Side-chain replacements in a minibinder against a UPAR/Ly6 domain-containing protein

The target was a UPAR/Ly6 domain-containing protein from Anabas testudineus, or possibly one domain of it: MKTVILALLVLLVVNQSEGLRCRCGGKKICSSPIETCTRLADACGSIIITAGSMPSFSRGCVSSRDCMRMNYPGISSCHSCGFDLCN

The starting design was a 90-residue minibinder: GPEAEKKLENAFVKHLKNEEQMLPFLKIAAFLKGDPKEKVMFVRQLRKAYKKRFGKKLTKKILRKYYKKLRDENGIVFSEKFIEEVFKND

Folding the sequences together gives this model.
Amino acid sequence: MKTVILALLVLLVVNQSEGLRCRCGGKKICSSPIETCTRLADACGSIIITAGSMPSFSRGCVSSRDCMRMNYPGISSCHSCGFDLCN
Amino acid sequence: GPEAEKKLENAFVKHLKNEEQMLPFLKIAAFLKGDPKEKVMFVRQLRKAYKKRFGKKLTKKILRKYYKKLRDENGIVFSEKFIEEVFKND
């Protein structure tokens, strides 16, 4: 009884983690305007990089940890959010 | 333009506290895959800042060592053609 209930709870959690969906675009190479994130990418990101006369914009699946480490004034900024298509 | 490039170089110099800080900046360059010219320019300014900050050239050999770490730790790959473009006109 308890083992079956635990297994069902694990299956429910696994099924709900089908992968975050994020908008993909800008200067990023995208196979489609919406990408499904791998397990390593827990957030949708919006990234601005100083790369020429105009800022480079891109968006897509990111690690929230990596995004927090991409904020360098004059070089780059990253904002992330944790629900489907929030970028 | 040349003013925007100098501003980027100066920003890199401000943030390059040590050689390990090269890895996050090269990781950021990987997000510019959709525009190879912007990626080359970004890394060229990083090269200039490296020399200014550490007093030595960022050679192809040194750059490949950083890229090996990025490949091994993050799955990020930079082509040899990209490396050649970064060092073009040296």

The site combined a hydrophobic surface, made of target Ile47 and Ile49 on a strand and Met70, Tyr72 and Ile75 in a loop, with charged residues such as Lys27 and Asp66. The binder met it mainly through its first three helices and the loop after helix 2. Each variant was made from the baseline, meaning the best design up to that point, and compared with it. All structures and outcomes here are a model's predictions, plausible but never checked by experiment.

1. Applied to the starting binder, K27F/I28F was predicted to be highly detrimental to binding. On helix 2, binder Lys27 had formed a salt bridge with target Asp66, while binder Ile28 lay against target Ile49, Met70, Tyr72 and Ser76. The variant could not be placed reliably on the target. Lost charge pairing and added bulk were both plausible causes, which this pair could not separate.

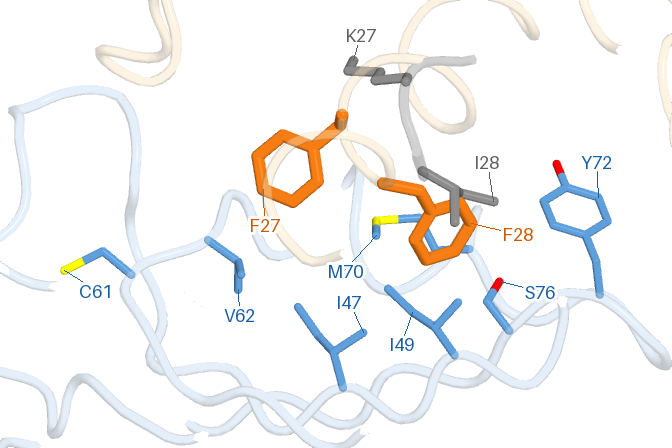
The binder's K27F/I28F replacements, with old side chains in gray, new ones in orange, and target residues including Ile49, Met70 and Tyr72 in blue. These views use one predicted model apiece and draw its polar contacts as dashes; some don't hold up in repeat predictions, and the text doesn't count them.

2. In predicted binding, the L8N/F25L variant was impaired. Binder Leu8 on helix 1 had touched target Thr50 and Ile75; asparagine instead met Ala51 and hydrogen-bonded to the Gly52 backbone. On helix 2, binder Leu25 kept the phenylalanine's contact with target Tyr72 but lost Ile75. Binder Gln21 also lost its hydrogen bond to Tyr72. New polar contacts, including those from binder Glu38 to target Ser53, apparently did not repay the lost hydrophobic cover.

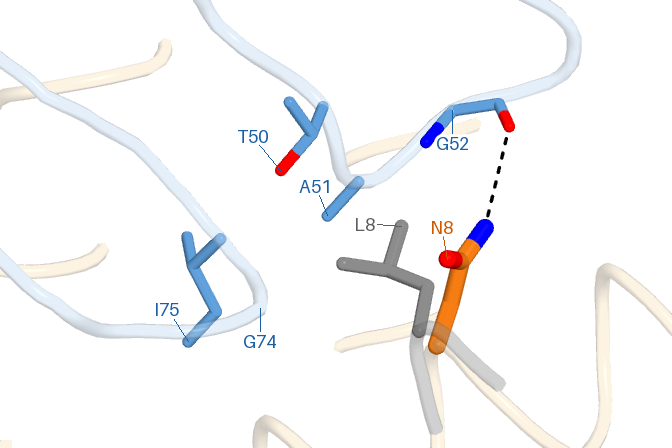
L8N on the binder, with target Thr50, Ala51, Gly52, Gly74 and Ile75.

3. The F25M variant's modelled grip on the target was about the same as before, and the baseline stayed. Methionine retained target Tyr72 but gave up Ile75, and contacts from binder Gln21, Lys33 and Gly34 dropped away. An aromatic ring thus seemed dispensable at binder position 25, at least with a long hydrophobic chain in its place.

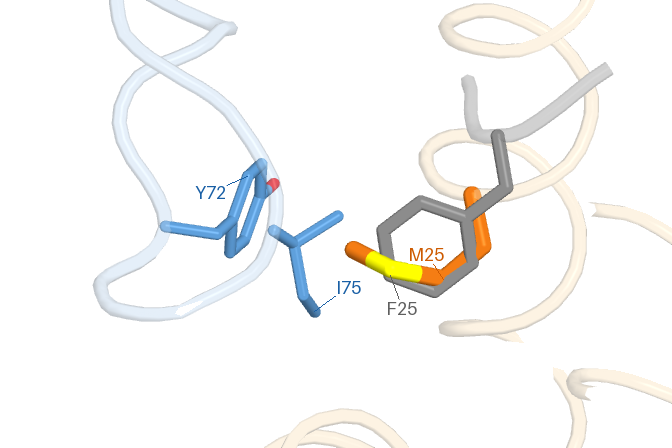
F25M on the binder, with target Tyr72 and Ile75.

4. Against the baseline, H15V/F31Y was predicted to bind far more weakly. Binder His15 on helix 1 had contacted target Tyr72 and Ile75 and hydrogen-bonded to the Pro73 backbone, while binder Phe31 on helix 2 rested on target Ile47 and Met70. No dependable arrangement of the complex emerged. Valine cannot make that side-chain hydrogen bond, and tyrosine would bring a hydroxyl to a greasy surface, so either might have been responsible.

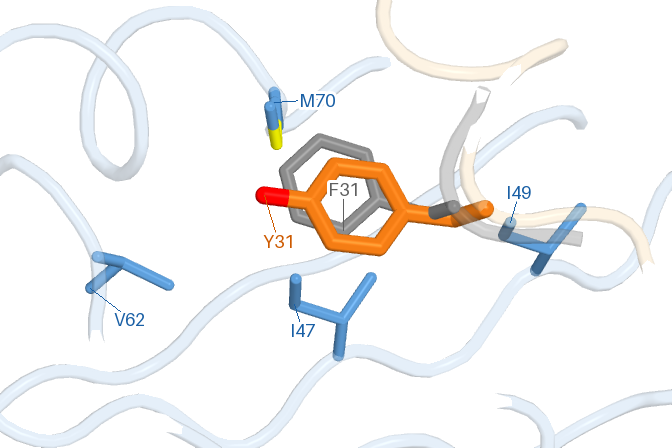
F31Y on the binder, with target Ile47, Ile49, Val62 and Met70.

5. With L32F, the complex was expected to form much less readily. Binder Leu32, near the end of helix 2, had fitted against target Ile49 and Ala51. Phenylalanine kept only Ile49, and binder Leu8 lost target Ile75, suggesting that the larger ring disturbed the way the binder sat.

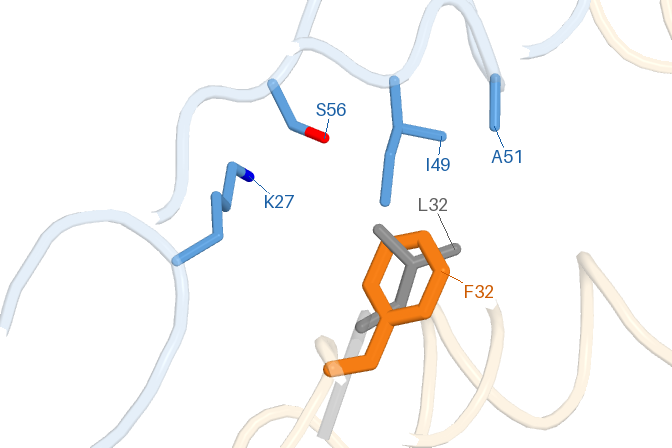
L32F on the binder, with target Lys27, Ile49, Ala51 and Ser56.

6. On its own, I28F was predicted to be severely detrimental to binding. Binder Ile28 had occupied the middle of the hydrophobic surface, and with phenylalanine there the model found no convincing placement. Probably the ring was too large for the space between target Ile49 and Met70. This replacement sufficed to account for the first variant's result, leaving the effect of K27F unknown.

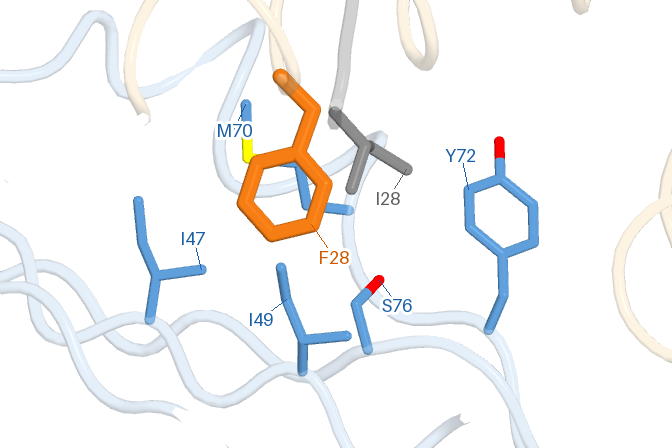
I28F on the binder, with target Ile47, Ile49, Met70, Tyr72 and Ser76.

7. Computed binding of the A11T/G34I variant was greatly impaired. Binder Ala11 on helix 1 had sat against target Gly74 and Ile75, and binder Gly34, in the loop after helix 2, had shared a backbone hydrogen bond with target Lys27. The new complex was too uncertain to interpret. A branched side chain could have crowded the first position or strained the loop at the second, but neither was tried alone.

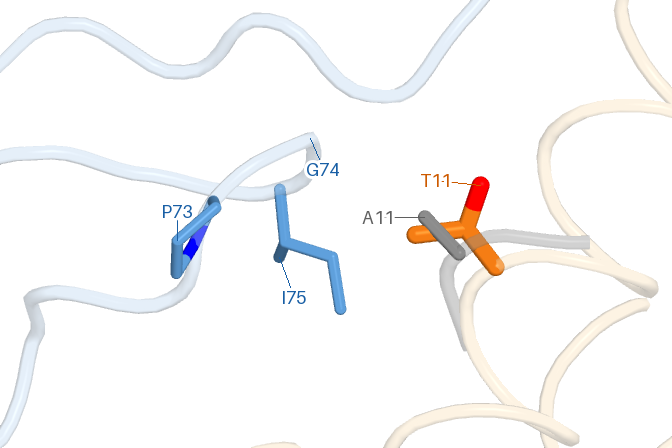
A11T on the binder, with target Pro73, Gly74 and Ile75.

8. The P24D variant's predicted grip was far tighter than before, and it became the baseline. Binder Pro24 on helix 2 had only grazed target Tyr72. Aspartate lay against both Tyr72 and target Arg69, hydrogen-bonding to the first and forming a salt bridge with the second. Binder Glu20 also paired with Arg69, although a few contacts disappeared, among them binder Gln21's hydrogen bond to Tyr72. The new polar network was the likely source of the gain, perhaps helped by removing a proline from a helix.

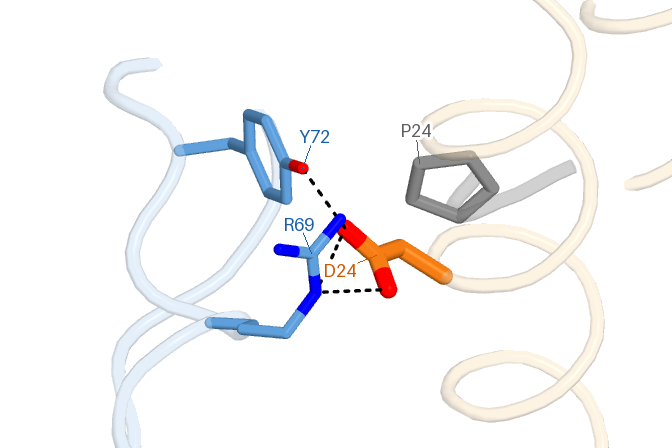
P24D on the binder, with target Arg69 and Tyr72.

9. Set beside this new baseline, I83V was predicted to bind about equally well and was not kept. Neither side chain at this helix 5 position made lasting contact with the target. The salt bridge from binder Glu20 to target Arg69 vanished at little apparent cost, suggesting that it was secondary.

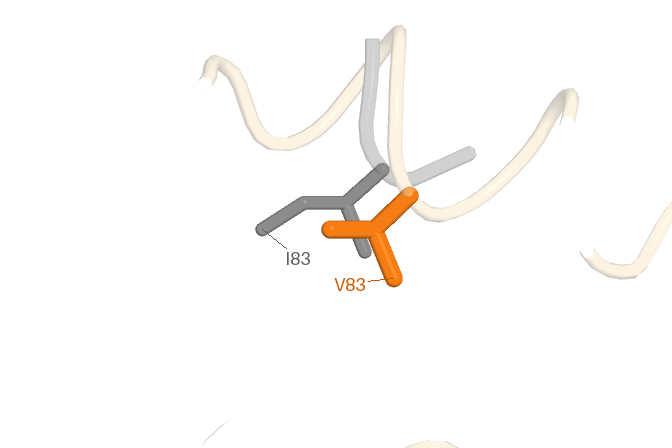
I83V on the binder, with no target residue near enough to draw.

10. When L32F was made in the Asp24 background, the complex was expected to form less readily. Binder Leu32 here touched target Lys27 and Ile49, and phenylalanine again kept only Ile49. Binder Asp35 no longer lay against target Lys27, and binder Glu38 lost a hydrogen bond to target Ser56. The ring appeared to fit poorly in both backgrounds.

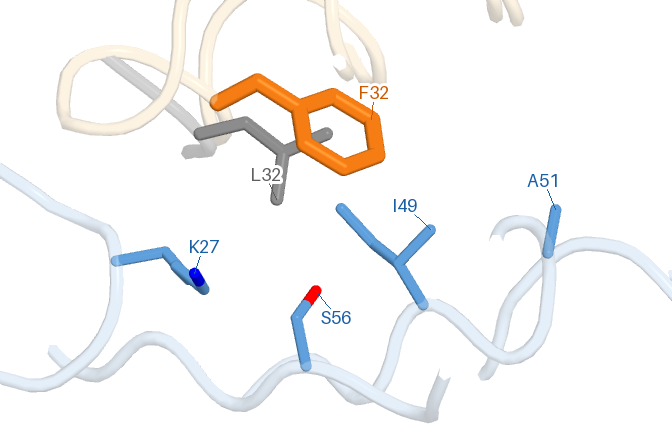
L32F on the binder, shown beside target Lys27, Ile49, Ala51 and Ser56.

11. The K33M/K81E pair was predicted to be beneficial for binding, and both replacements were carried forward. At the end of helix 2, binder Met33 touched target Ile29 just as the lysine had, while position 81 on helix 5 had no persistent target contact before or after. The contacts therefore did not explain the gain. Methionine may have suited an isoleucine neighbour better, or reduced positive charge may have helped, but neither replacement could be credited alone.

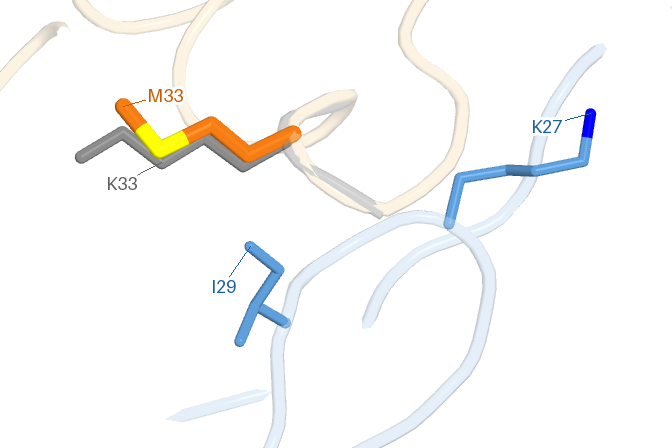
K33M on the binder, with target Lys27 and Ile29.

12. As for L32Q, its modelled binding was badly impaired. Glutamine still reached target Ile49, as leucine had, but binder Phe31 lost its backbone hydrogen bond with target Lys28. Binder Asp35 and Met41 also lost packing against target Lys27 and Ala51, respectively. Taken with L32F, this suggested that the position needed both leucine's shape and its nonpolar character.

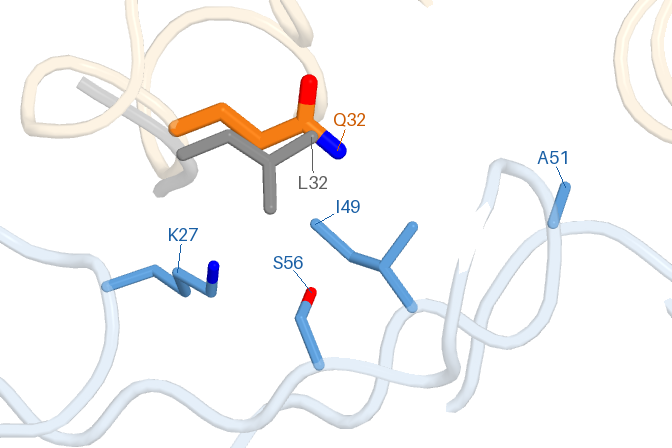
L32Q on the binder, with target Lys27, Ile49, Ala51 and Ser56.

13. The F12M/F31L variant's computed grip was far looser than the baseline's. On helix 1, binder Met12 preserved the contact with target Ile75. Binder Phe31, however, had been nestled among target Ile47, Ser58, Val62 and Met70, its backbone hydrogen-bonded to Lys28 and Ser58, whereas leucine merely brushed target Asp66 and Met70. Binder Lys27 and Ile28 lost some packing too. The contacts pointed to position 31, although a contribution from F12M could not be excluded.

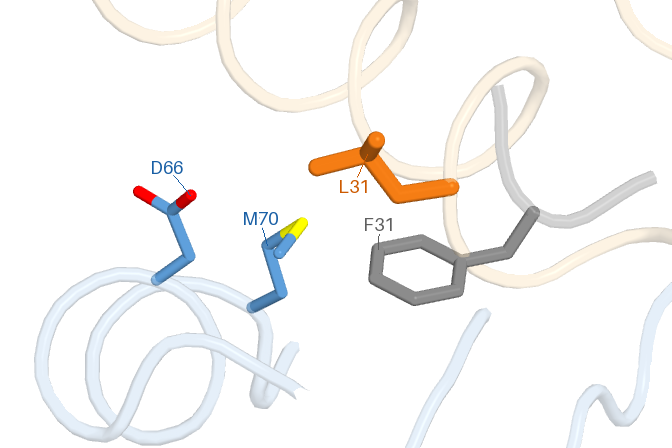
F31L, with the old binder laid onto the new pose and target Asp66 and Met70 drawn.

14. Compared with the baseline, D35Q was predicted to bind more weakly. In the loop after helix 2, binder Asp35 had formed a salt bridge with target Lys27. Glutamine stayed against that lysine and added a hydrogen bond to target Ser56, but this seemed a poor exchange for the charge pair.

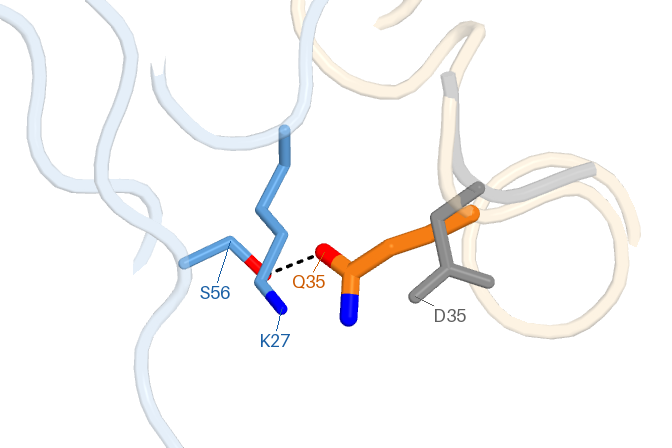
D35Q on the binder, with target Lys27 and Ser56.

15. Upon D24A, the complex was expected to form far less readily. Alanine still touched target Tyr72 but lost the hydrogen bond to it and all contact with target Arg69. Binder His15 and Gln21 also lost packing against target Pro73 and Tyr72, respectively. Since alanine suits a helix well, the earlier gain from P24D probably owed more to the carboxylate than to the removal of proline.

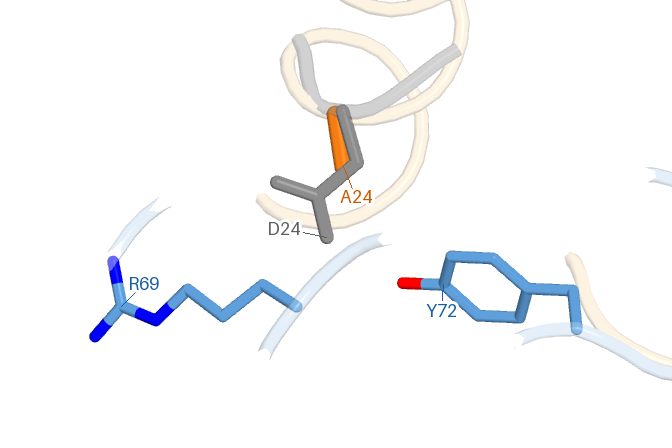
D24A on the binder, with target Arg69 and Tyr72.

16. Applied to the baseline, K39A was predicted to benefit binding, and it was kept. Neither lysine nor alanine at this helix 3 position engaged the target consistently, so the contacts offered no explanation. A steadier helix or less repulsion from the target's basic residues was possible, but conjectural.

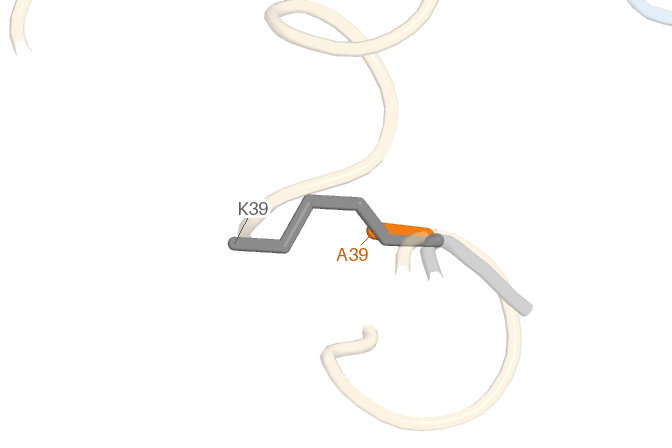
K39A on the binder, with no target residue close enough to show.

The best design carried P24D/K33M/K39A/K81E and was predicted to bind far better than the start, with a confidently modelled interface: GPEAEKKLENAFVKHLKNEEQMLDFLKIAAFLMGDPKEAVMFVRQLRKAYKKRFGKKLTKKILRKYYKKLRDENGIVFSEEFIEEVFKND

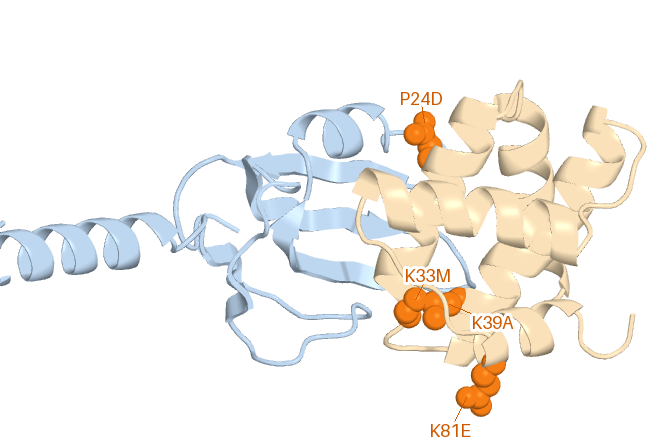
The whole final complex, with the target in pale blue, the binder in pale orange and the side chains of P24D/K33M/K39A/K81E as orange spheres.

For this target, the predictions favored a closely fitted hydrophobic face on helix 2: binder Ile28, Phe31 and Leu32 over target Ile47, Ile49, Val62 and Met70. Positions 28 and 32 did best with their aliphatic side chains, while position 25 accepted phenylalanine or methionine. Keeping binder Phe31, Leu8, Phe12, His15 and the small Ala11 and Gly34 also looked prudent, although that evidence came only from paired replacements.

Around this core, the predictions favored acidic side chains facing the target's basic ones, above all binder Asp24 against target Arg69 and Tyr72, and also binder Asp35 against target Lys27. Designs that shed the binder's lysines at 33 and 81 together, and then at 39, were preferred for less certain reasons. The changes to avoid, by these predictions, were aromatic bulk at binder position 28 or 32, a polar side chain at 32, and loss of the carboxylate at 24 or 35.